# A minibinder for a putative pterin-4-alpha-carbinolamine dehydratase

The binder covers a largely hydrophobic face of one helix in its target, a putative pterin-4-alpha-carbinolamine dehydratase, and reaches onto the adjoining loop and strand. Polar and charged side chains border this surface.

Target sequence: MIHKLTSEERSTQIGQLNGWQAARGRDAIQRQYQFADFNEAFGFMTRVAIKAQEMDHHPEWFNVYNKVEITLSTHEADGVTERDIKLARFIDEVAKSIQGA

Starting binder, 65 residues in three helices: MTFREEILEVLRKLDEAKSADERNEAFKQMLEIYEREKEKNGGLSVSEFFHLVYDIIRDFFFFKQ

In silico complex, binder last:
Amino acid sequence: MIHKLTSEERSTQIGQLNGWQAARGRDAIQRQYQFADFNEAFGFMTRVAIKAQEMDHHPEWFNVYNKVEITLSTHEADGVTERDIKLARFIDEVAKSIQGA
Amino acid sequence: MTFREEILEVLRKLDEAKSADERNEAFKQMLEIYEREKEKNGGLSVSEFFHLVYDIIRDFFFFKQ
Repeated sequence: MIHKLTSEERSTQIGQLNGWQAARGRDAIQRQYQFADFNEAFGFMTRVAIKAQEMDHHPEWFNVYNKVEITLSTHEADGVTERDIKLARFIDEVAKSIQGA
Repeated sequence: MTFREEILEVLRKLDEAKSADERNEAFKQMLEIYEREKEKNGGLSVSEFFHLVYDIIRDFFFFKQ
């Protein structure tokens, strides 16, 4: 059973996610990533897509060249859930792996 | 090879990859598939591309079990 985080829970989890922000006017979290080039951004998106399908939980995202903007929310809960937080942590790990050599 | 067969091949390579070089080669193959699909459809965002791929990813994991 998927449960929407309370405002307090969401604020706590966002504070622990270094770099994610509450989306304006919506119960969602959002972050932008910038990579060296499109090839890196595409590889990043490929890794995220695979994990998203494993979780059966998919991001809303946009890509322009080396930039990827990701928004996470759980449609069936009409807000941010633990699934969004779990995926956000994975996405940060992938980005760190690619960028933090 | 069909689109599905090409995607499955890349997923297998990613699953079996043991180095960053092997993963990057598989990512390059995926990108080549994307560019062909984009040309074939007269345009295709990366987001739209992965919507085509999600069912194949699901099947890949299902058949691994």

Along the target helix, F38, F42, M45, T46, A49 and I50 offer packing surface, with R47, Q53 and E54 alongside. Target H58 lies in the loop and target W61 in the strand. The binder meets them mainly through its second and third helices.

All structures and binding outcomes here are computed predictions, not measurements. Each design makes one substitution in the parent sequence, meaning the best binder up to that point, and is compared with it.

## 1. F50->I

The predicted binding call for F50->I is a large loss. Binder F50, in helix 3, lies against target F42, M45, T46, A49 and W61, spanning helix and strand. With isoleucine, the binder has no reliable placement. The smaller, branched side chain probably cannot cover the same surface as the ring. F50 stays.

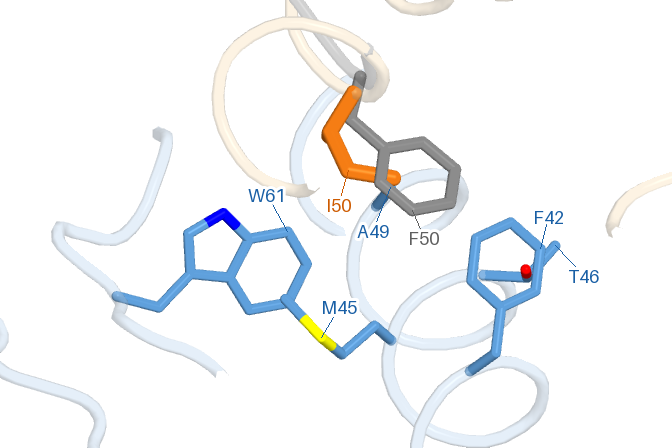
F50->I laid onto the parent's pose, with the old side chain gray, the new one orange, and target F42, M45, T46, A49 and W61 blue. In every panel, a dashed line is a polar contact in that particular model; only those that persist from model to model count as bonds in the text.

## 2. M30->Q

For M30->Q, the computed verdict is a large loss. Binder M30, in helix 2, rests on target F42 and T46, whereas the variant yields no dependable complex. Glutamine has a similar reach, so the likely cost is burying a polar amide where a nonpolar thioether fits. The parent sequence keeps M30.

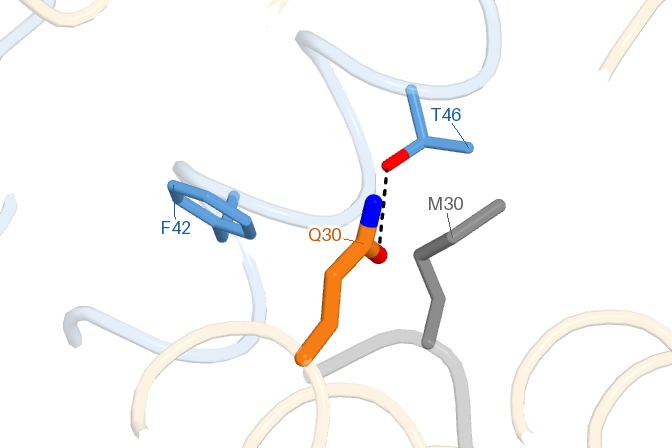
M30->Q beside target F42 and T46.

## 3. K64->R

Predicted binding after K64->R is about unchanged. Neither lysine nor arginine makes a lasting target contact from this position at the end of helix 3, and the positive charge is conserved. The substitution is not carried forward.

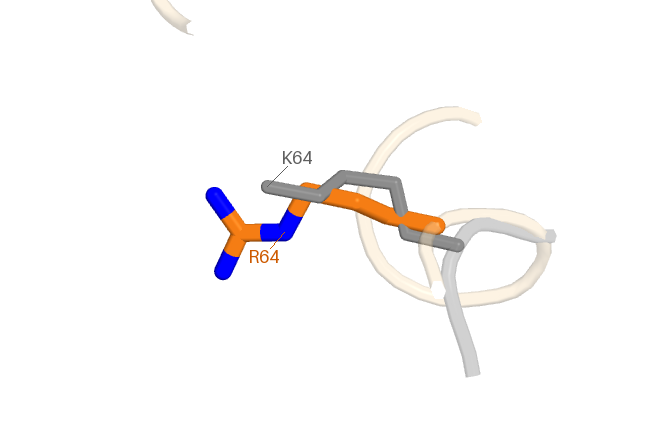
K64->R, with no target residue near enough to be drawn.

## 4. F49->Y

Once F49->Y is introduced, the modelled interaction weakens. This helix 3 position touches target F42 with either ring, so no lost contact explains the result. Tyrosine's hydroxyl may be poorly accommodated in nonpolar surroundings. Binder F49 is retained.

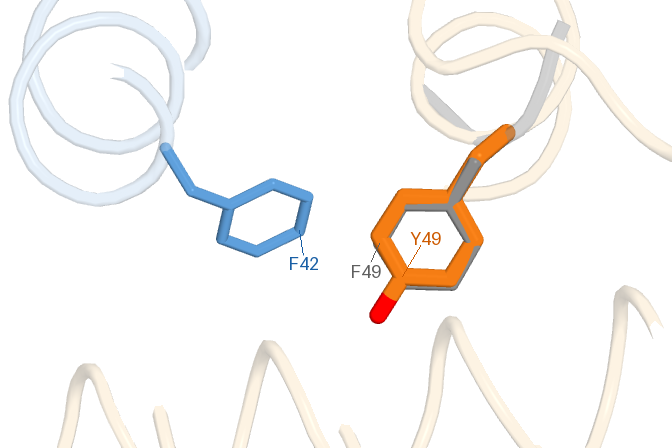
F49->Y beside target F42.

## 5. F50->M

When introduced into this binder, F50->M greatly impairs predicted binding. The ring's broad contact, running from target F42 to W61, gives way to an uncertain binding arrangement. Methionine is hydrophobic and flexible, yet like isoleucine it falls far short, suggesting that the site needs the size and flat shape of a ring. Binder F50 stays.

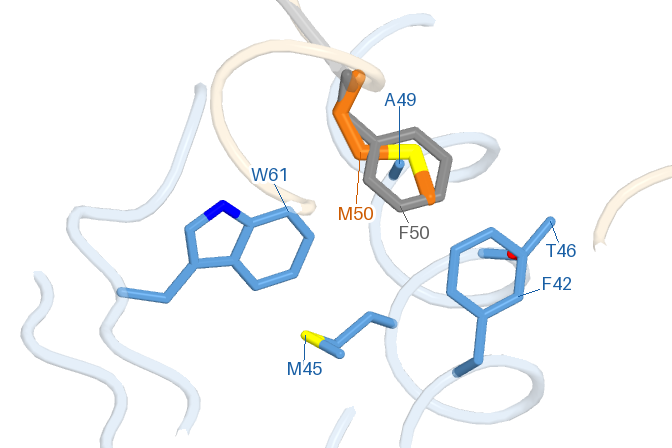
F50->M among target F42, M45, T46, A49 and W61.

## 6. L31->P

The computed binding call for L31->P is a loss. Binder L31, in helix 2, sits against target F38 and F42. Proline keeps both partners and adds target N39, but binder V46 loses its contact with target F38. Proline lacks the backbone NH that a helix uses for hydrogen bonding, so a local distortion may shift the packing. L31 is kept.

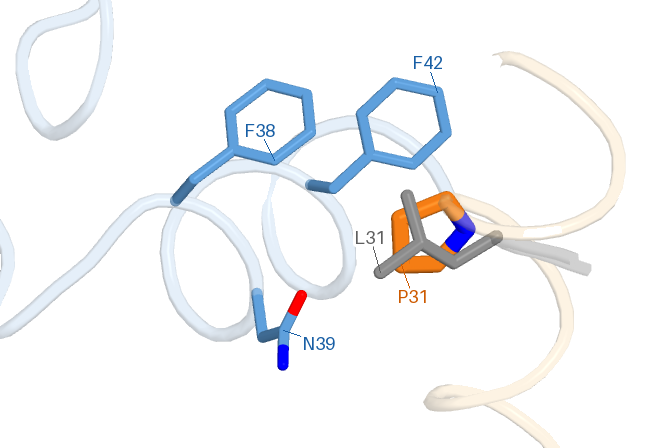
L31->P beside target F38, N39 and F42.

## 7. F49->E

For F49->E, the predicted verdict is a large loss. The parent's ring leans on target F42, while the glutamate variant cannot be placed with confidence. A carboxylate is much harder to remove from water than tyrosine's hydroxyl, which may explain the steeper decline. Binder F49 stays.

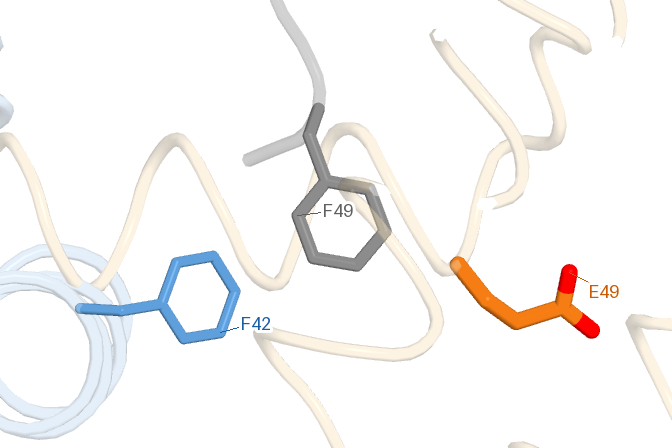
F49->E laid onto the parent's pose, beside target F42.

## 8. L14->P

Predicted binding after L14->P is sharply reduced. Binder L14, in helix 1, only grazes target T46 and I50, yet the variant has no well-defined position on the target. Such light contact is unlikely to account for that, and proline more probably disrupts the helix that supports the binding face. The substitution is dropped.

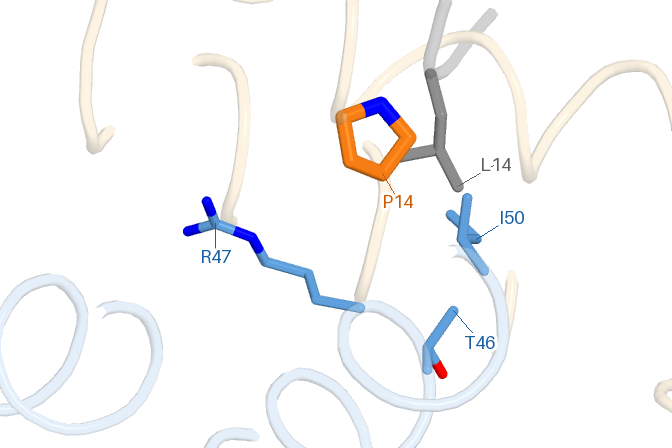
L14->P near target T46, R47 and I50.

## 9. E35->D

Once E35->D is introduced, the modelled interaction weakens greatly. Binder E35, in helix 2, has only marginal contact with target F38, but no reliable complex emerges with aspartate. The contacts do not explain this. Charge is conserved, leaving aspartate's shorter reach or lower helix propensity as possible causes. E35 remains.

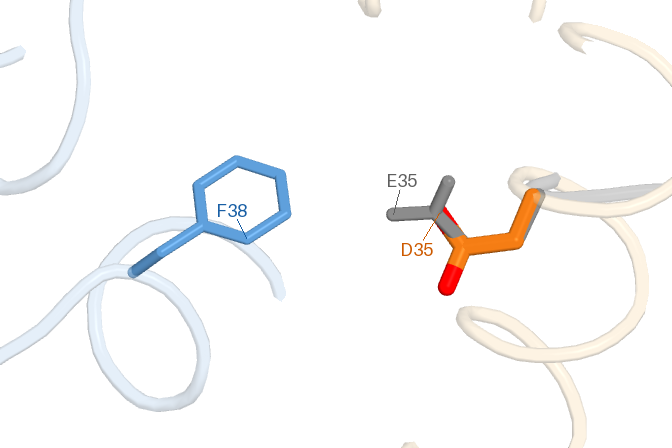
E35->D laid onto the parent's pose, near target F38.

## 10. F49->H

In this binder, F49->H severely impairs predicted binding. Phenylalanine meets target F42, but with histidine the binder's placement becomes uncertain. Histidine is aromatic, though smaller and more polar. Together with tyrosine and glutamate, it suggests that binder position 49 needs a nonpolar side chain and that a ring alone is insufficient. The parent sequence stands.

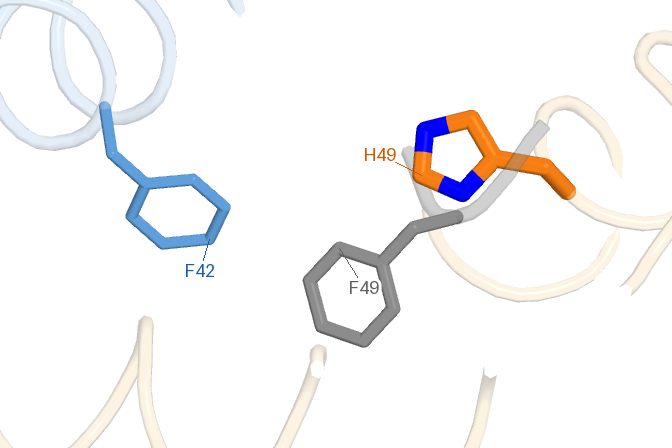
F49->H laid onto the parent's pose, beside target F42.

## 11. L31->E

The predicted binding call for L31->E is a large loss. Glutamate still reaches target F38 and F42, just as leucine does, so the difference probably lies in setting a charge against those hydrophobic rings. Both glutamate and proline preserve the partners at this position without matching leucine. Binder L31 stays.

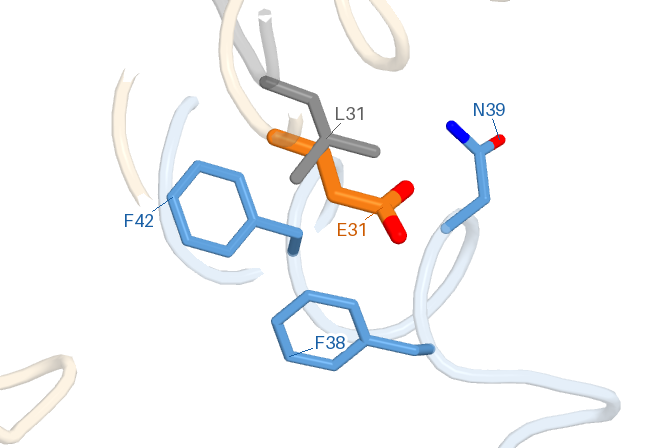
L31->E beside target F38, N39 and F42.

## 12. S47->P

For S47->P, the computed verdict is a gain. Binder S47, near the start of helix 3, only brushes target W61, whereas proline settles against both M45 and W61 of the target. Its nonpolar ring plausibly suits the methionine and the indole better than a hydroxyl does. Proline is also well tolerated in a helix's first turn, where its missing NH is not needed for helical hydrogen bonds. This design becomes the parent sequence.

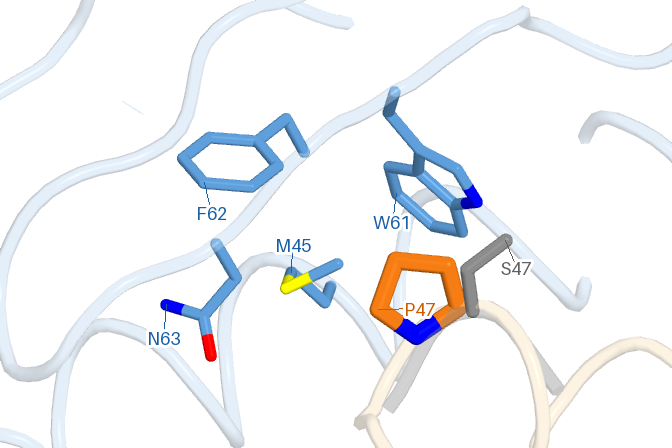
S47->P with target M45, W61, F62 and N63.

## 13. F50->I with P47 present

Predicted binding after F50->I is reduced in this parent sequence too. Isoleucine holds on to target M45, A49 and W61 but gives up target F42 and T46. A backbone hydrogen bond appears between binder Y54 and target Q53 without making up the difference. Unlike in design 1, the complex remains defined, perhaps because binder P47 helps anchor it. F50 is retained.

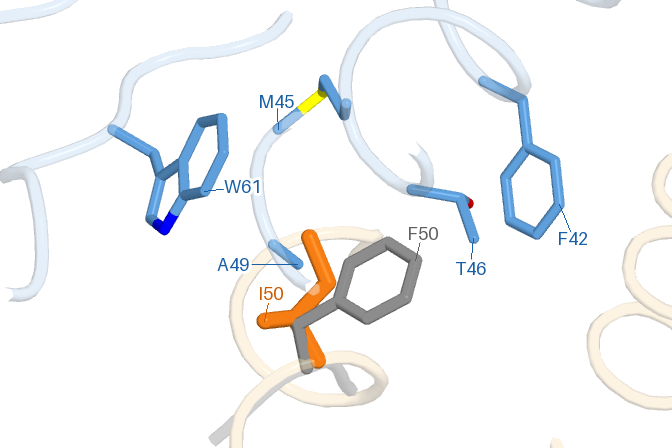
F50->I among target F42, M45, T46, A49 and W61.

## 14. I57->R

Once I57->R is introduced, the modelled interaction becomes far weaker. Binder I57, in helix 3, nestles against target I50 and Q53, and the arginine variant finds no trustworthy fit. A long, charged side chain probably suits this compact contact poorly. I57 stays.

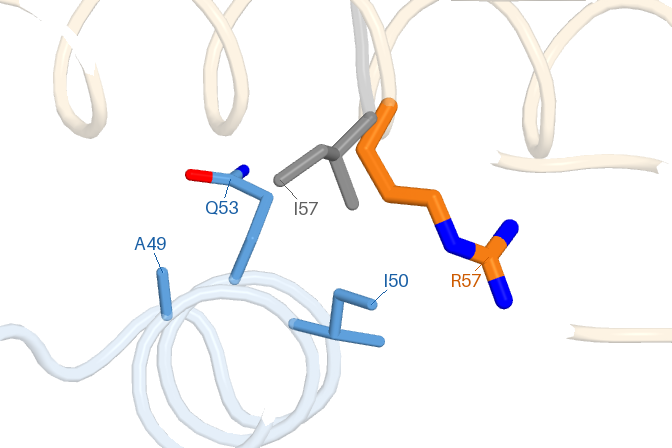
I57->R laid onto the parent's pose, near target A49, I50 and Q53.

## 15. Y54->F

When introduced into the parent sequence, Y54->F impairs predicted binding. Either ring reaches from helix 3 to target A49, Q53 and H58, so the contacts leave the decline unexplained. The hydroxyl may suit this more polar edge of the site. Binder Y54 is kept.

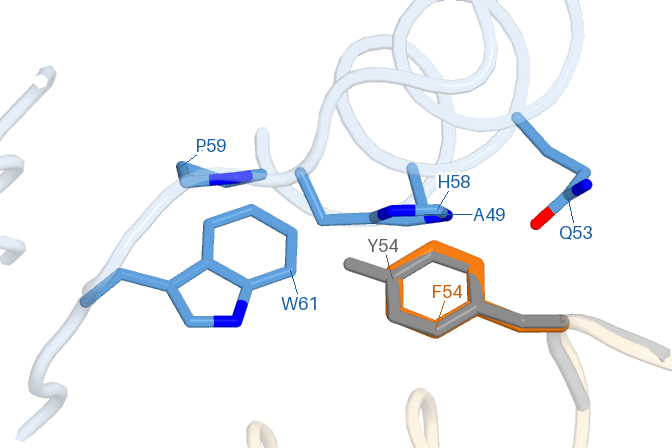
Y54->F with target A49, Q53, H58, P59 and W61.

## 16. I57->Y

The computed binding call for I57->Y is a large loss. Isoleucine's fit against target I50 and Q53 again gives way to an unresolved complex. Tyrosine is uncharged, so charge alone cannot explain both results at this position. Tyrosine and arginine are each bulkier and more polar than isoleucine, which points to a snug nonpolar space. Binder I57 remains.

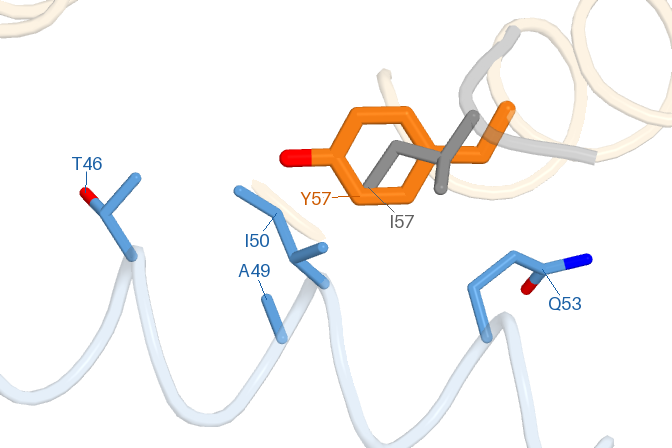
I57->Y near target T46, A49, I50 and Q53.

## 17. F27->E

For F27->E, the predicted verdict is a gain. Binder F27, in helix 2, lies over target G43, T46 and R47. Glutamate lets go of the threonine, stays against the other residues and forms a salt bridge with target R47. That pairing probably outweighs the lost packing. The glutamates tried at binder positions 31 and 49, by contrast, replace residues that face aromatic rings. This design, carrying E27 and P47, becomes the parent sequence.

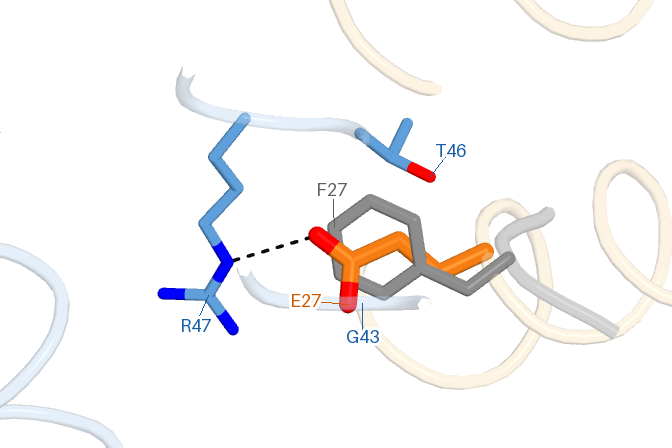
F27->E beside target G43, T46 and R47.

## 18. F50->Q

Predicted binding after F50->Q is greatly reduced. The parent's ring covers target F42, M45, T46, A49 and W61, while the variant cannot be reliably positioned even with binder E27 and P47 present. Like isoleucine and methionine, glutamine lacks the broad ring, and it probably adds the cost of a buried amide. Binder F50 stays.

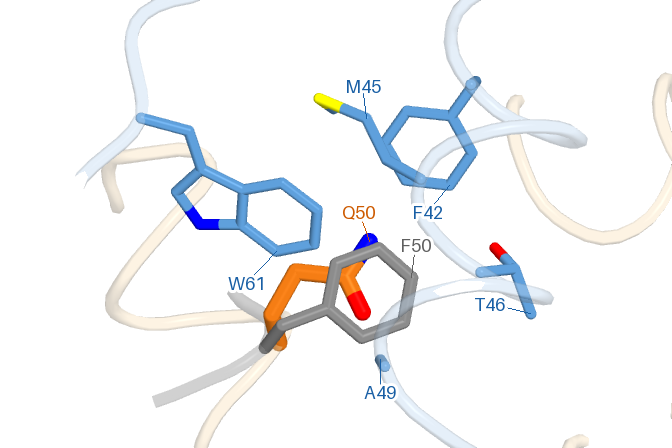
F50->Q among target F42, M45, T46, A49 and W61.

## 19. F61->K

Once F61->K is introduced, the modelled interaction persists essentially unaltered. Binder F61, late in helix 3, rests against target I50 and E54. Lysine exchanges that packing for a salt bridge with target E54, and the two effects appear roughly to cancel. The substitution is not carried forward.

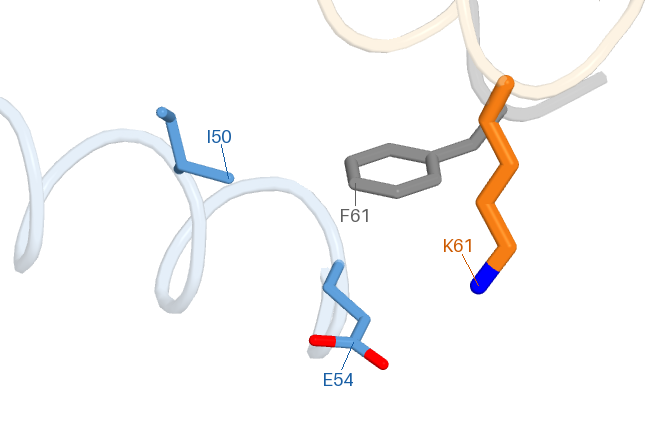
F61->K beside target I50 and E54.

## The final design

Design 17 is the best overall. It combines S47->P and F27->E, is predicted to bind far better than the starting binder, and has a confidently modelled interface.

Final sequence: MTFREEILEVLRKLDEAKSADERNEAEKQMLEIYEREKEKNGGLSVPEFFHLVYDIIRDFFFFKQ

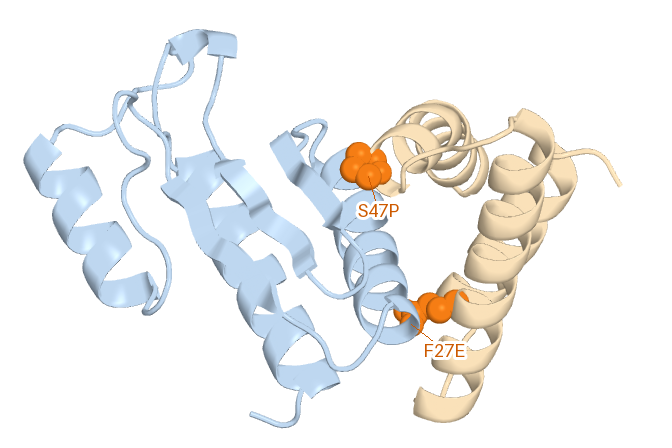
The final complex, with the target pale blue, the binder pale orange, and the side chains from F27->E and S47->P as orange spheres.

## What this target wants from a binder

The predictions favor a closely fitted hydrophobic center. Binder F50 spans the target's helix and strand, and none of the smaller or more polar replacements tried matches it. Around target F42, the preferred binder residues are the nonpolar M30, L31 and F49. Binder Y34 and V46 join that cluster, though neither is varied here. Farther along, compact binder I57 suits target I50, and tyrosine is favored over phenylalanine at binder position 54, beside target Q53 and H58.

At the edges, the predictions favor proline at binder position 47, against target M45 and W61, and glutamate at binder position 27, opposite target R47. Binder position 61 accepts either a phenyl ring or a lysine that pairs with target E54, so a new salt bridge does not guarantee a predicted gain.

The computed results argue against added polarity at binder positions 30, 31, 49 and 50, bulky polar residues at 57, and proline within the helices at 14 or 31. Light contact is no assurance that a position is free to change, as the large predicted losses at binder L14 and E35 show.